# Recognition of a DUF6974 domain by a nanobody

The target was a DUF6974 domain-containing protein from a Rhodobacterales bacterium.

Target sequence: MDTLLISYTTVDFRTKTEMELALRRWDENKEKWLKKFKDAGMTSNINTQIWNKEGVFRIGRIFMYKDEKAFIACQKIFREFENENSDINRKISSSRGIVLDENILT

Starting nanobody, numbered sequentially along the chain: QVQLQESGGGLVQPGGSLRLSCAASGSVSSILQTGWYRQPPGKQREWVATITNDGELDYADSVKGRFAISRDNAKNTVYLQMNDLKPEDTAVYYCNAITIQEDSWGQGTQVTVSS

Folding the sequences together gives this model.
């Protein structure tokens, strides 16, 4: 399989307006960031709005990497991203896992 | 598992220098990246500098030209040389090591820059 490592990130915002700003800014700038991530070895990115938790404004982000070198190379890109988005208050939580098994049912 | 121990913090006057050390033990060959972070009083922790296992260095803009990260592989120790220290550099400094499986953090060492 081409993906070794997946990171699971949640981003919590204080207000819906702050979350919507972050989503618009991502949509406006994502081609630049995705090119950098791809060149560093990220294989996939999925972004979600988490709707099934009352009282939260939360984005879920999944990042997939071909290997540990790609994961490390992407850390610099994430620091650049955080610097450009430091004006939006948010809490970021991240976990990661090594792919044990992948089953595609389509 | 990787264990990290910081040392070298202390009280220093503005314009002074300190060198922080981060000694690693355990599964040190699995470390992909070592970095320094700091938490100023009443603020969130912020990134300072990193060194990769390939030797690539990176710095936060606020410390470029004043701080230097380096590694002594024989001692499994990463250093942060801090020069031209300013009151805004006052913080608890944490060492961090990243492996494919986990992040490891040291206990922190206090740096206080005060006249």
């Amino acid at each position: 399989m081409d993906t070794l490592l997946i990171s699971y990130t949640t981003v919590d915002f204080r207000t819906k307006t702050e979350m919507e700003l972050a989503l618009r800014r991502w949509d406006e700038n994502k081609e630049k960031w995705l090119k950098k991530f791809k060149d560093a070895g990220m294989t996939s990115n999925i972004n979600t709005q988490i709707w099934n938790k009352e009282g939260v404004f939360r984005i879920g982000r999944i990042f997939m990497y071909k290997d540990e070198k790609a994961f490390i190379a992407c850390q610099k890109i994430f620091r650049e991203f955080e610097n450009e988005n430091s004006d939006i208050n948010r809490k970021i939580s991240s976990s990661r896992g090594i792919v044990l098994d992948e089953n595609i049912l389509t | 598992q990787v264990q990290l121990q910081e040392s070298g913090g202390g009280l220093v006057q503005p314009g002074g220098s300190l060198r922080l050390s981060c000694a690693a033990s355990g599964s040190v060959s699995s470390i992909l990246q070592t970095g320094w972070y700091r938490q100023p009083p009443g603020k969130q922790r912020e990134w300072v500098a990193t060194i990769t296992n390939d030797g690539e260095l990176d710095y936060a803009d606020s410390v470029k030209g004043r701080f230097a990260i380096s590694r002594d592989n024989a001692k499994n120790t990463v250093y942060l040389q801090m020069n031209d220290l300013k009151p805004e550099d006052t913080a608890v400094y944490y060492c961090n090591a990243i492996t494919i499986q986990e992040d490891s953090w040291g206990q922190g060492t206090q740096v206080t820059v005060s006249s």

All structures and binding outcomes described here were computed, not measured.

## CDR3 and its neighbouring loops

The first design combined p.Thr50Glu in the binder's CDR2 with p.Ile98Tyr in CDR3. Thr50 had grazed target Arg79, and Ile98 had lain loosely against target Phe71, Ile72 and Arg96. The variant was predicted to bind less tightly than the starting nanobody, which remained the working design. No reliable pose emerged; tyrosine may have been too bulky, but the glutamate could equally have been responsible.

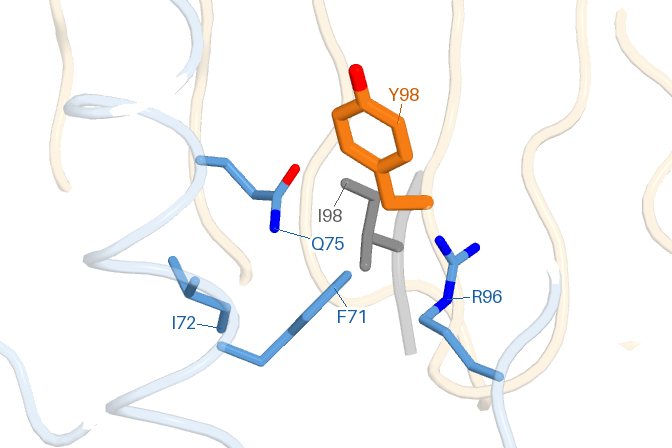
The p.Ile98Tyr site, with the old side chain in gray, the new one in orange and target Phe71, Ile72, Gln75 and Arg96 in blue. Here and below, any dashes link polar atoms that lie close in one sampled model; the discussion ignores those that don't recur across predictions.

Next came p.Ile98Leu, p.Thr99Asn and p.Glu102Gly. Beside the lightly engaged Ile98, both Thr99 and Glu102 had hydrogen-bonded through their backbones to target Arg96. Predicted binding worsened, and the complex was unresolved. Backbone bonds depend on loop shape, which these substitutions might have disturbed.

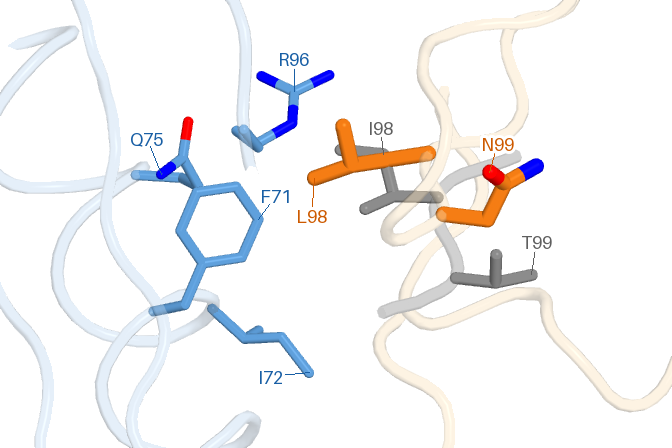
Mutations p.Ile98Leu and p.Thr99Asn near target Phe71, Ile72 and Arg96.

The third design carried p.Leu32His, p.Ile100Phe and p.Glu102Gln. Leu32 in CDR1 had rested on target Glu68 and Ile72, Ile100 on target Leu5, Glu68 and Ile98, and Glu102 had bonded to target Arg96. The set amounted to a predicted loss for binding, without a dependable pose. Rings may have fitted poorly where branched aliphatic side chains had been.

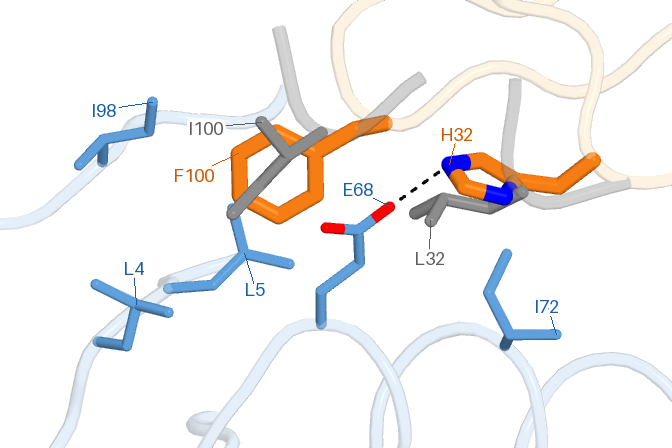
Mutations p.Ile100Phe and p.Leu32His near target Leu5, Glu68, Ile72 and Ile98.

Another design paired p.Ile100Phe, at the contact with target Leu5, with p.Asp58Glu. Asp58 had lain against target Lys76 and formed a salt bridge with target Arg79. With this pair, the binder ended up binding worse in the model and could not be placed with confidence. Glutamate preserved the charge, so its extra length or the bulk of phenylalanine was the likelier difficulty.

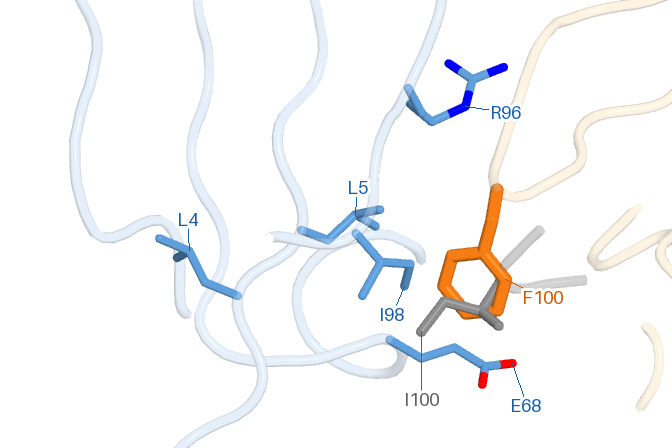
Mutation p.Ile100Phe beside target Leu5, Glu68, Arg96 and Ile98.

Mutations p.Ile98Leu and p.Thr99Ile revisited the loose contact with target Phe71 and the backbone bond to target Arg96. Given these changes, the variant was expected to fall short of the working design. Its pose was uncertain, suggesting that even modest changes of shape mattered in this stretch.

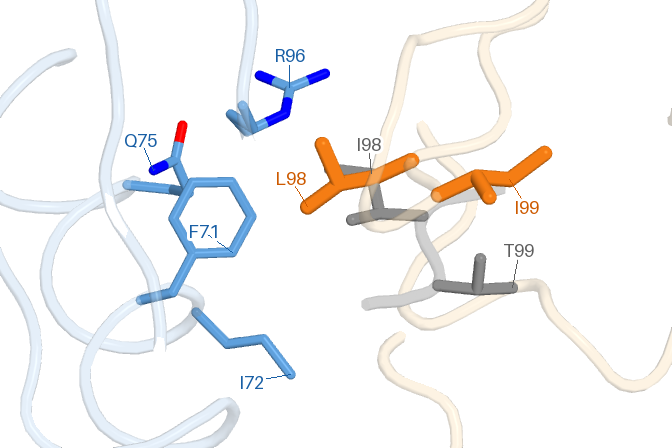
Mutations p.Ile98Leu and p.Thr99Ile facing target Phe71, Ile72 and Arg96.

In the p.Gln33Arg and p.Asp103Ala design, the replaced glutamine had touched target Ile72 and the aspartate had formed a salt bridge with target Arg96. Predicted affinity moved downward, with no settled pose. Removing an acid and adding a base plausibly suited this arginine-bearing surface poorly.

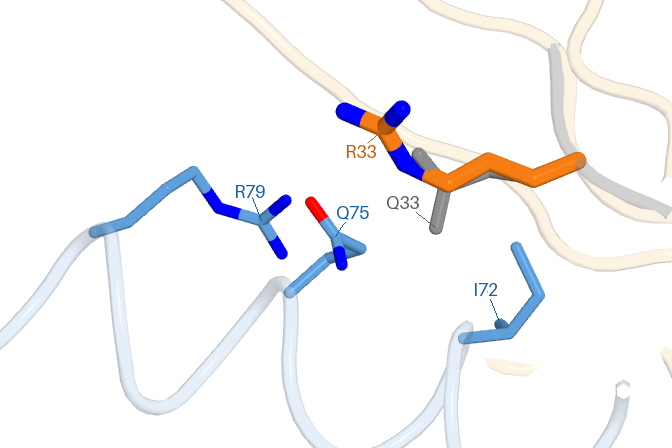
Mutation p.Gln33Arg, overlaid on the earlier pose, with target Ile72, Gln75 and Arg79.

## CDR1, CDR2 and the target helix

The following design introduced p.Gln33Glu and p.Glu56Asp. Gln33 had leaned on target Ile72, whereas Glu56 had no persistent partner. The variant was predicted to bind about as tightly as the working design and was not adopted. Glu33 formed a salt bridge with target Arg79, Asp56 stayed unengaged, and binder Asp58 left target Lys76. The gained and lost contacts may have offset each other.

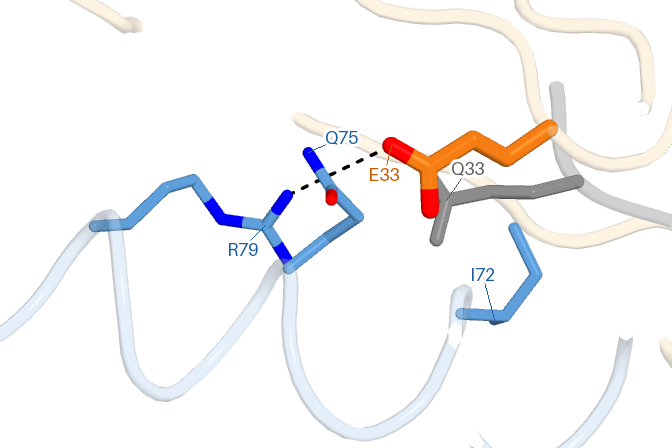
Mutation p.Gln33Glu alongside target Ile72, Gln75 and Arg79.

Mutations p.Leu32Ile and p.Thr52Phe were then combined. Leu32 had contacted target Glu68 and Ile72, while Thr52 had only brushed Ile72. Modelled binding improved, and this became the working design.

The pose shifted, placing Ile32 on target Phe71 and Ile72, and Phe52 on target Lys76 and Arg79. Binder Asp54 and Glu56 gained salt bridges to Lys76, and framework Gln44 reached target Asn89. Binder Asp58 gave up its contacts with Lys76 and Arg79, and Ile100 left target Ile98. An aromatic ring can lie well against the long stems of basic side chains, a plausible source of the gain, although neither mutation was tested alone.

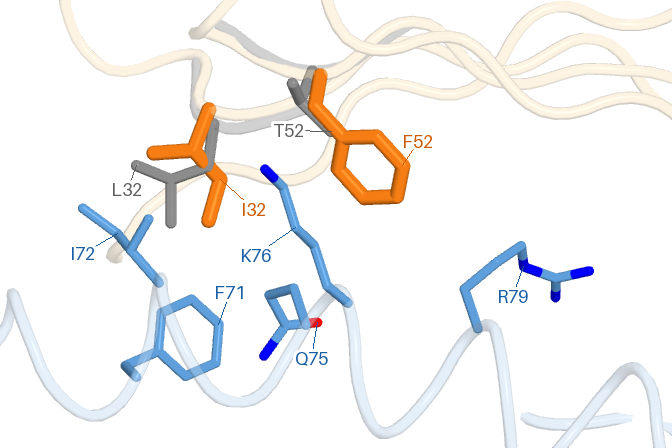
Mutations p.Leu32Ile and p.Thr52Phe, with the old binder overlaid on the new pose, against target Phe71, Ile72, Lys76 and Arg79.

## Contacts across helix and strands

The next design carried p.Phe52Met and p.Ile100Tyr. Phe52 had covered target Lys76 and Arg79; Ile100 had nestled among target Leu5, Glu68, Phe71 and Ile72, its backbone bonded to Arg96. The pair represented a large predicted loss, and no credible pose remained. Removing the flat ring at 52, crowding position 100, or both could have explained it.

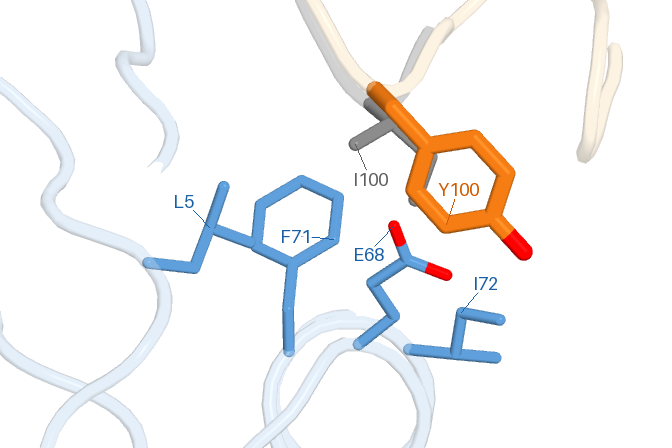
Mutation p.Ile100Tyr among target Leu5, Glu68, Phe71 and Ile72.

Mutations p.Ile100Gln and p.Asp103Leu altered that same packed isoleucine and the salt bridge to target Arg96. Here the binder ended up binding far worse in the prediction, with its position undetermined. A polar amide probably suited the largely nonpolar patch badly, and leucine could not pair with arginine's charge.

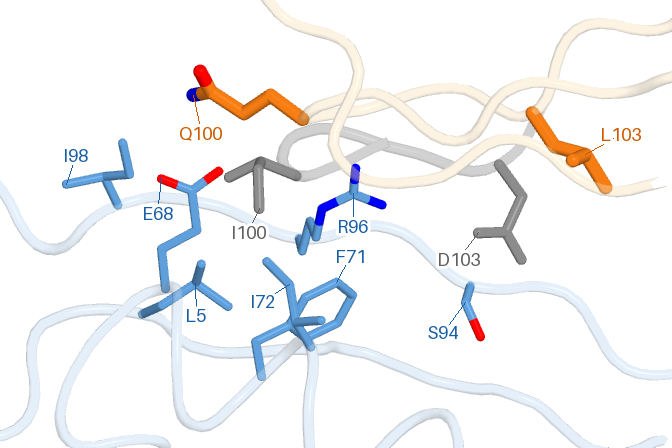
Mutations p.Ile100Gln and p.Asp103Leu near target Leu5, Phe71, Ile72 and Arg96.

The subsequent design contained p.Thr50Phe, p.Glu56Asp and p.Glu102Ser. Thr50 had skimmed target Arg79, Glu56 had paired with target Lys76, and Glu102 had touched target Ser95 while bonding to Arg96. This variant was expected to fall short of the working design. Phe50 still hardly met Arg79, Asp56 kept the salt bridge, and Ser102 kept the backbone bond. Contacts with target Ser95 and, from binder Gln44, with target Asn89 disappeared, so the added ring apparently brought nothing to offset lost packing.

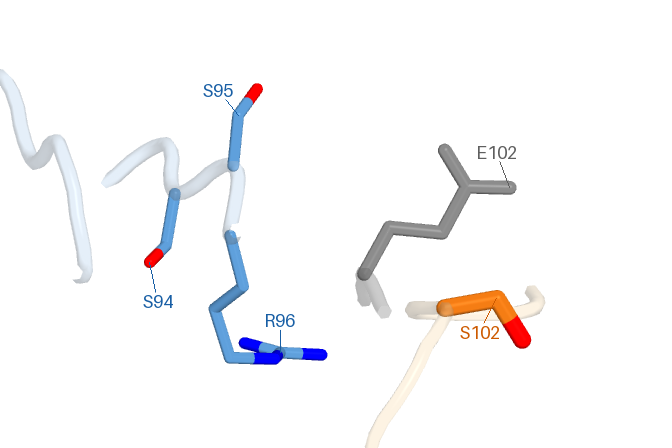
Mutation p.Glu102Ser next to target Ser94, Ser95 and Arg96.

With p.Ile100Gln and p.Glu102Trp, the replaced residues had packed against target Leu5 and Ser95 respectively, and both had bonded to Arg96. Computed affinity dropped steeply, and the pose was ill defined. This second result with Gln100 strengthened the suspicion that the position needed a nonpolar residue, though tryptophan might also have interfered.

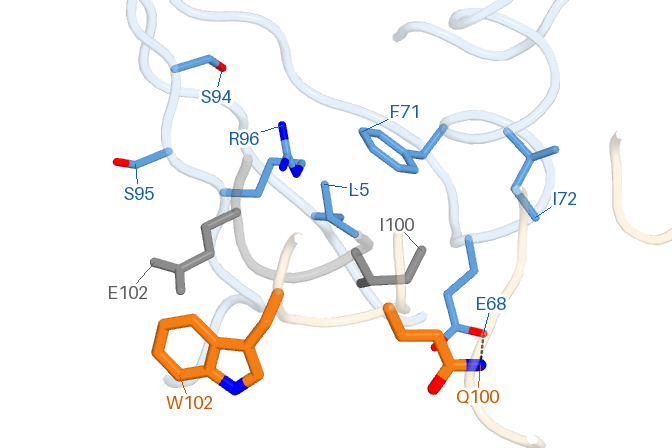
Mutations p.Ile100Gln and p.Glu102Trp near target Leu5, Phe71, Ser95 and Arg96.

Mutations p.Phe52Pro and p.Asp103Tyr replaced the ring on target Lys76 and Arg79 and the acid paired with target Arg96. The variant was predicted to bind much less tightly and yielded no trustworthy complex. Proline might have distorted CDR2, while tyrosine could not sustain the salt bridge.

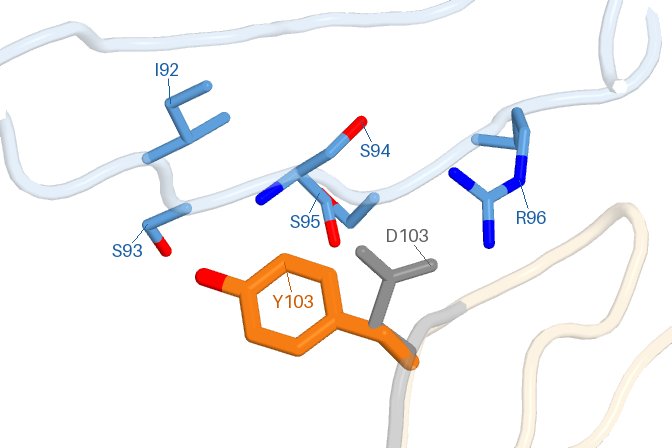
Mutation p.Asp103Tyr, superposed on the earlier pose, along target residues Ile92 to Arg96.

## The surroundings of target Lys76 and Arg79

The next design combined p.Ile32Leu, p.Asp58Gln and p.Gln101Leu. Ile32 had sat on target Phe71 and Ile72, Asp58 had hydrogen-bonded to target Asn83, and Gln101 had shared a backbone-to-backbone bond with target Arg96. Predicted binding improved, and the mutations entered the working design.

Leu32 kept the same partners, and Leu101 only grazed Arg96. Gln58 bonded to the backbone of target Lys76 and packed along Lys76 and Arg79. Binder Gln33, Tyr37 and Gln44 gained contacts with target Gln75, Arg79 and Arg90 respectively, while Phe52 left Arg79 and Ile100 left Phe71. Glutamine's reach and ability to donate a hydrogen bond may have helped, but the credit could not be divided.

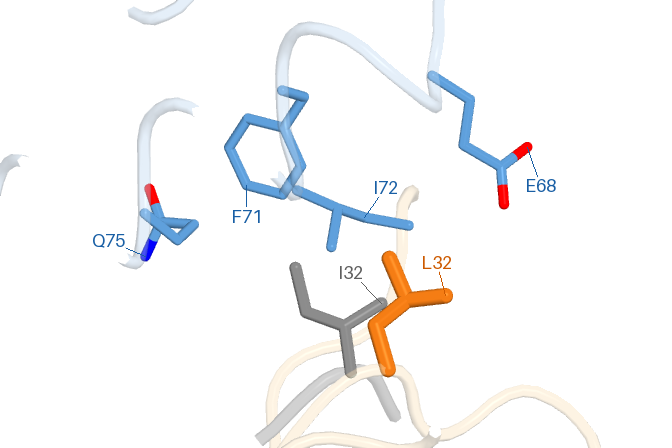
Mutation p.Ile32Leu against target Glu68, Phe71, Ile72 and Gln75.

Mutations p.Phe52Ile and p.Ile100Leu followed. Phe52 had rested on target Gln75 and Lys76, and Ile100 on target Leu5 and Glu68. Together they were a major loss for modelled binding. Ile52 touched target Ile72 instead, while Leu100 packed on target Leu5 and Ile98 and retained the backbone bond to Arg96. Binder Gln58 gained a bond to target Arg79, but Tyr37 lost one, and Gln33 and Trp47 parted from target Gln75 and Glu82. Losing the ring may have loosened the fit along the helix.

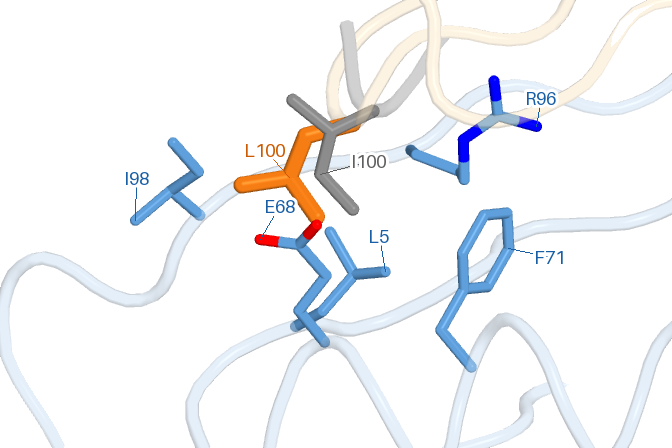
Mutation p.Ile100Leu amid target Leu5, Glu68, Phe71, Arg96 and Ile98.

Another design carried p.Gln33Glu and p.Gln58Asp. Gln33 had contacted target Gln75, and Gln58 had engaged target Lys76 and Arg79. As for this pair, the binder came out far worse in predicted binding, lacking a convincing pose. Both acids had been tolerated together in the original pose, so the penalty probably depended on context: aspartate could not donate the bond that Gln58 had made to the target backbone.

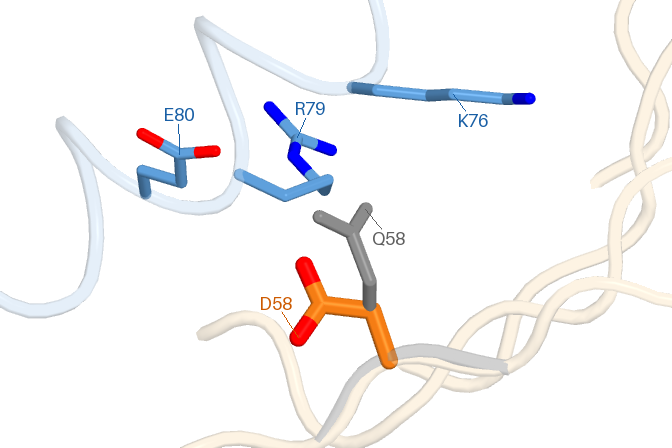
Mutation p.Gln58Asp, placed on the earlier pose, with target Lys76, Arg79 and Glu80.

## Packing around target Phe71 and Leu5

Mutations p.Thr50Leu, p.Thr99Gly and p.Ile100Phe replaced a slight contact with target Arg79, a backbone bond to Arg96, and packing on Leu5 and Glu68. The variant was expected to fall far short of the working design.

Leu50 packed on Arg79, but Gly99 lost its bond, and Phe100 met target Glu68 and Ile98 without Leu5. Binder Trp47 and Phe52 gained contacts with target Glu82 and Ile72, whereas Leu32, Gln33 and Tyr37 lost Phe71, Gln75 and Arg79 respectively. A more flexible CDR3 bearing a larger side chain may have unseated its neighbours.

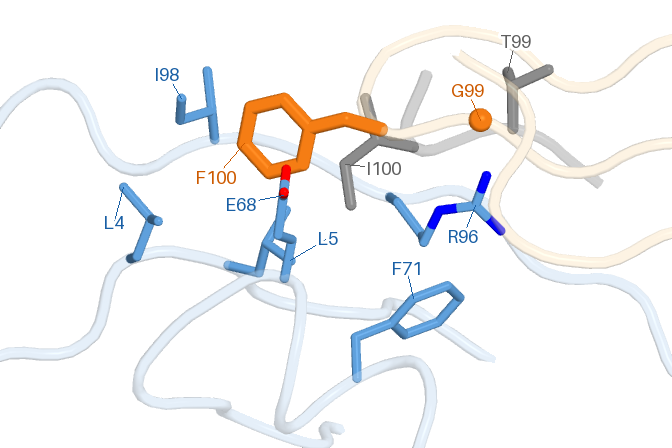
Mutations p.Ile100Phe and p.Thr99Gly near target Leu5, Glu68, Arg96 and Ile98.

The p.Gln33Phe and p.Glu56Ser design changed the glutamine on target Gln75 and the glutamate paired with target Lys76. Predicted affinity moved upward, and this became the working design. Phe33 spanned target Phe71 and Gln75, and Ser56 hydrogen-bonded to Lys76. Binder Leu32 added packing on target Glu68, Phe52 reached Ile72, and Thr50 bonded to Arg79. Aromatic packing plausibly contributed, and the salt bridge at 56 appeared dispensable in this combination.

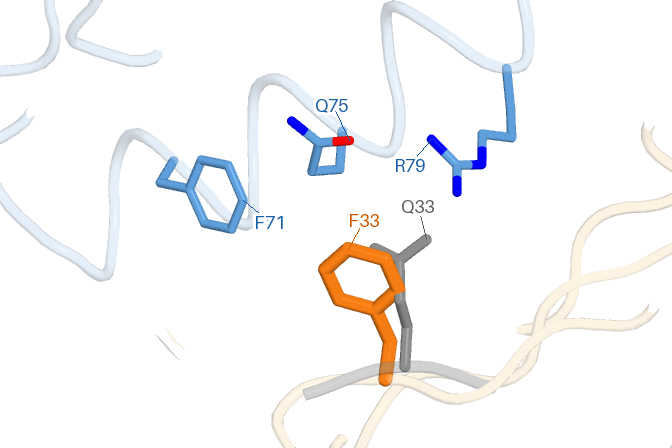
Mutation p.Gln33Phe facing target Phe71, Gln75 and Arg79.

Mutations p.Leu57Ile and p.Ile100Leu were then made together. Leu57 had no lasting target contact; Ile100 had packed on target Leu5 and Glu68 and bonded to Arg96. The variant was predicted to bind more tightly and was adopted. Ile57 remained unengaged and Leu100 kept the same partners, so the contacts did not explain the gain. The result did suggest that the earlier loss with Leu100 owed more to the accompanying p.Phe52Ile.

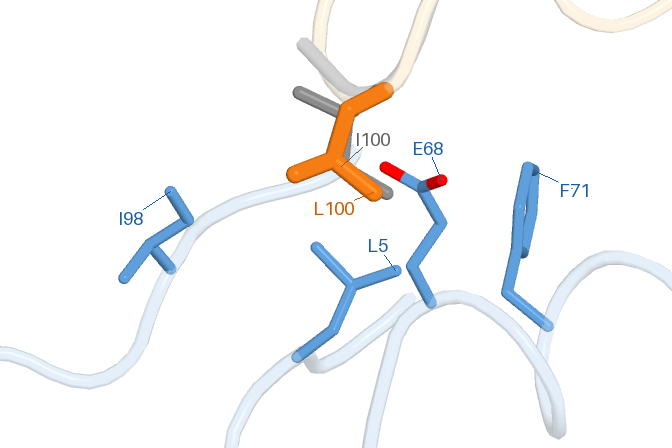
Mutation p.Ile100Leu beside target Leu5, Glu68, Phe71 and Ile98.

## The assembled interface

That last design was the best overall, with a confidently modelled interface and far better predicted binding than the start. It carried p.Gln33Phe, p.Thr52Phe, p.Glu56Ser, p.Leu57Ile, p.Asp58Gln, p.Ile100Leu and p.Gln101Leu.

Final sequence: QVQLQESGGGLVQPGGSLRLSCAASGSVSSILFTGWYRQPPGKQREWVATIFNDGSIQYADSVKGRFAISRDNAKNTVYLQMNDLKPEDTAVYYCNAITLLEDSWGQGTQVTVSS

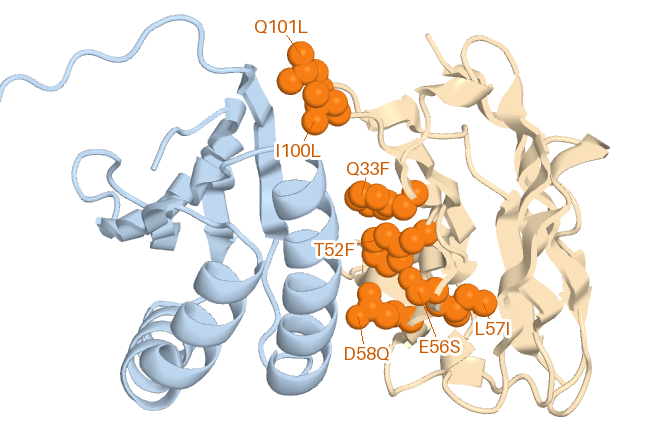
The final complex, with the target in pale blue, the binder in pale orange and side chains differing from the start as orange spheres.

Along the target helix, the predictions favored nonpolar cover for Phe71, Ile72 and Gln75, supplied by an aliphatic residue at binder position 32 and phenylalanines at 33 and 52, with binder Ile98 also on Phe71. Target Lys76 and Arg79 suited a mixture of packing and polar partners: binder Asp54, Ser56 and Gln58 for the lysine, and Tyr37, Trp47, Thr50 and Gln58 for the arginine. Binder Tyr59 and Asp61 extended the hydrogen bonding to target Asn83.

On the strands, the predictions favored leucine or isoleucine at binder position 100 against target Leu5, leucine at 101 against target Ile98, backbone bonds from 99 and 100 to target Arg96, and Asp103 paired with that arginine. Although mutations were never tested singly, the predicted losses argued against aromatic or polar residues at 100, removing Phe52 or Asp103, and replacing the binder's Thr50, Ile98, Thr99 or Glu102. Adding acids near the target's basic residues brought no predicted benefit; the favored designs combined close packing with well-placed hydrogen bonds.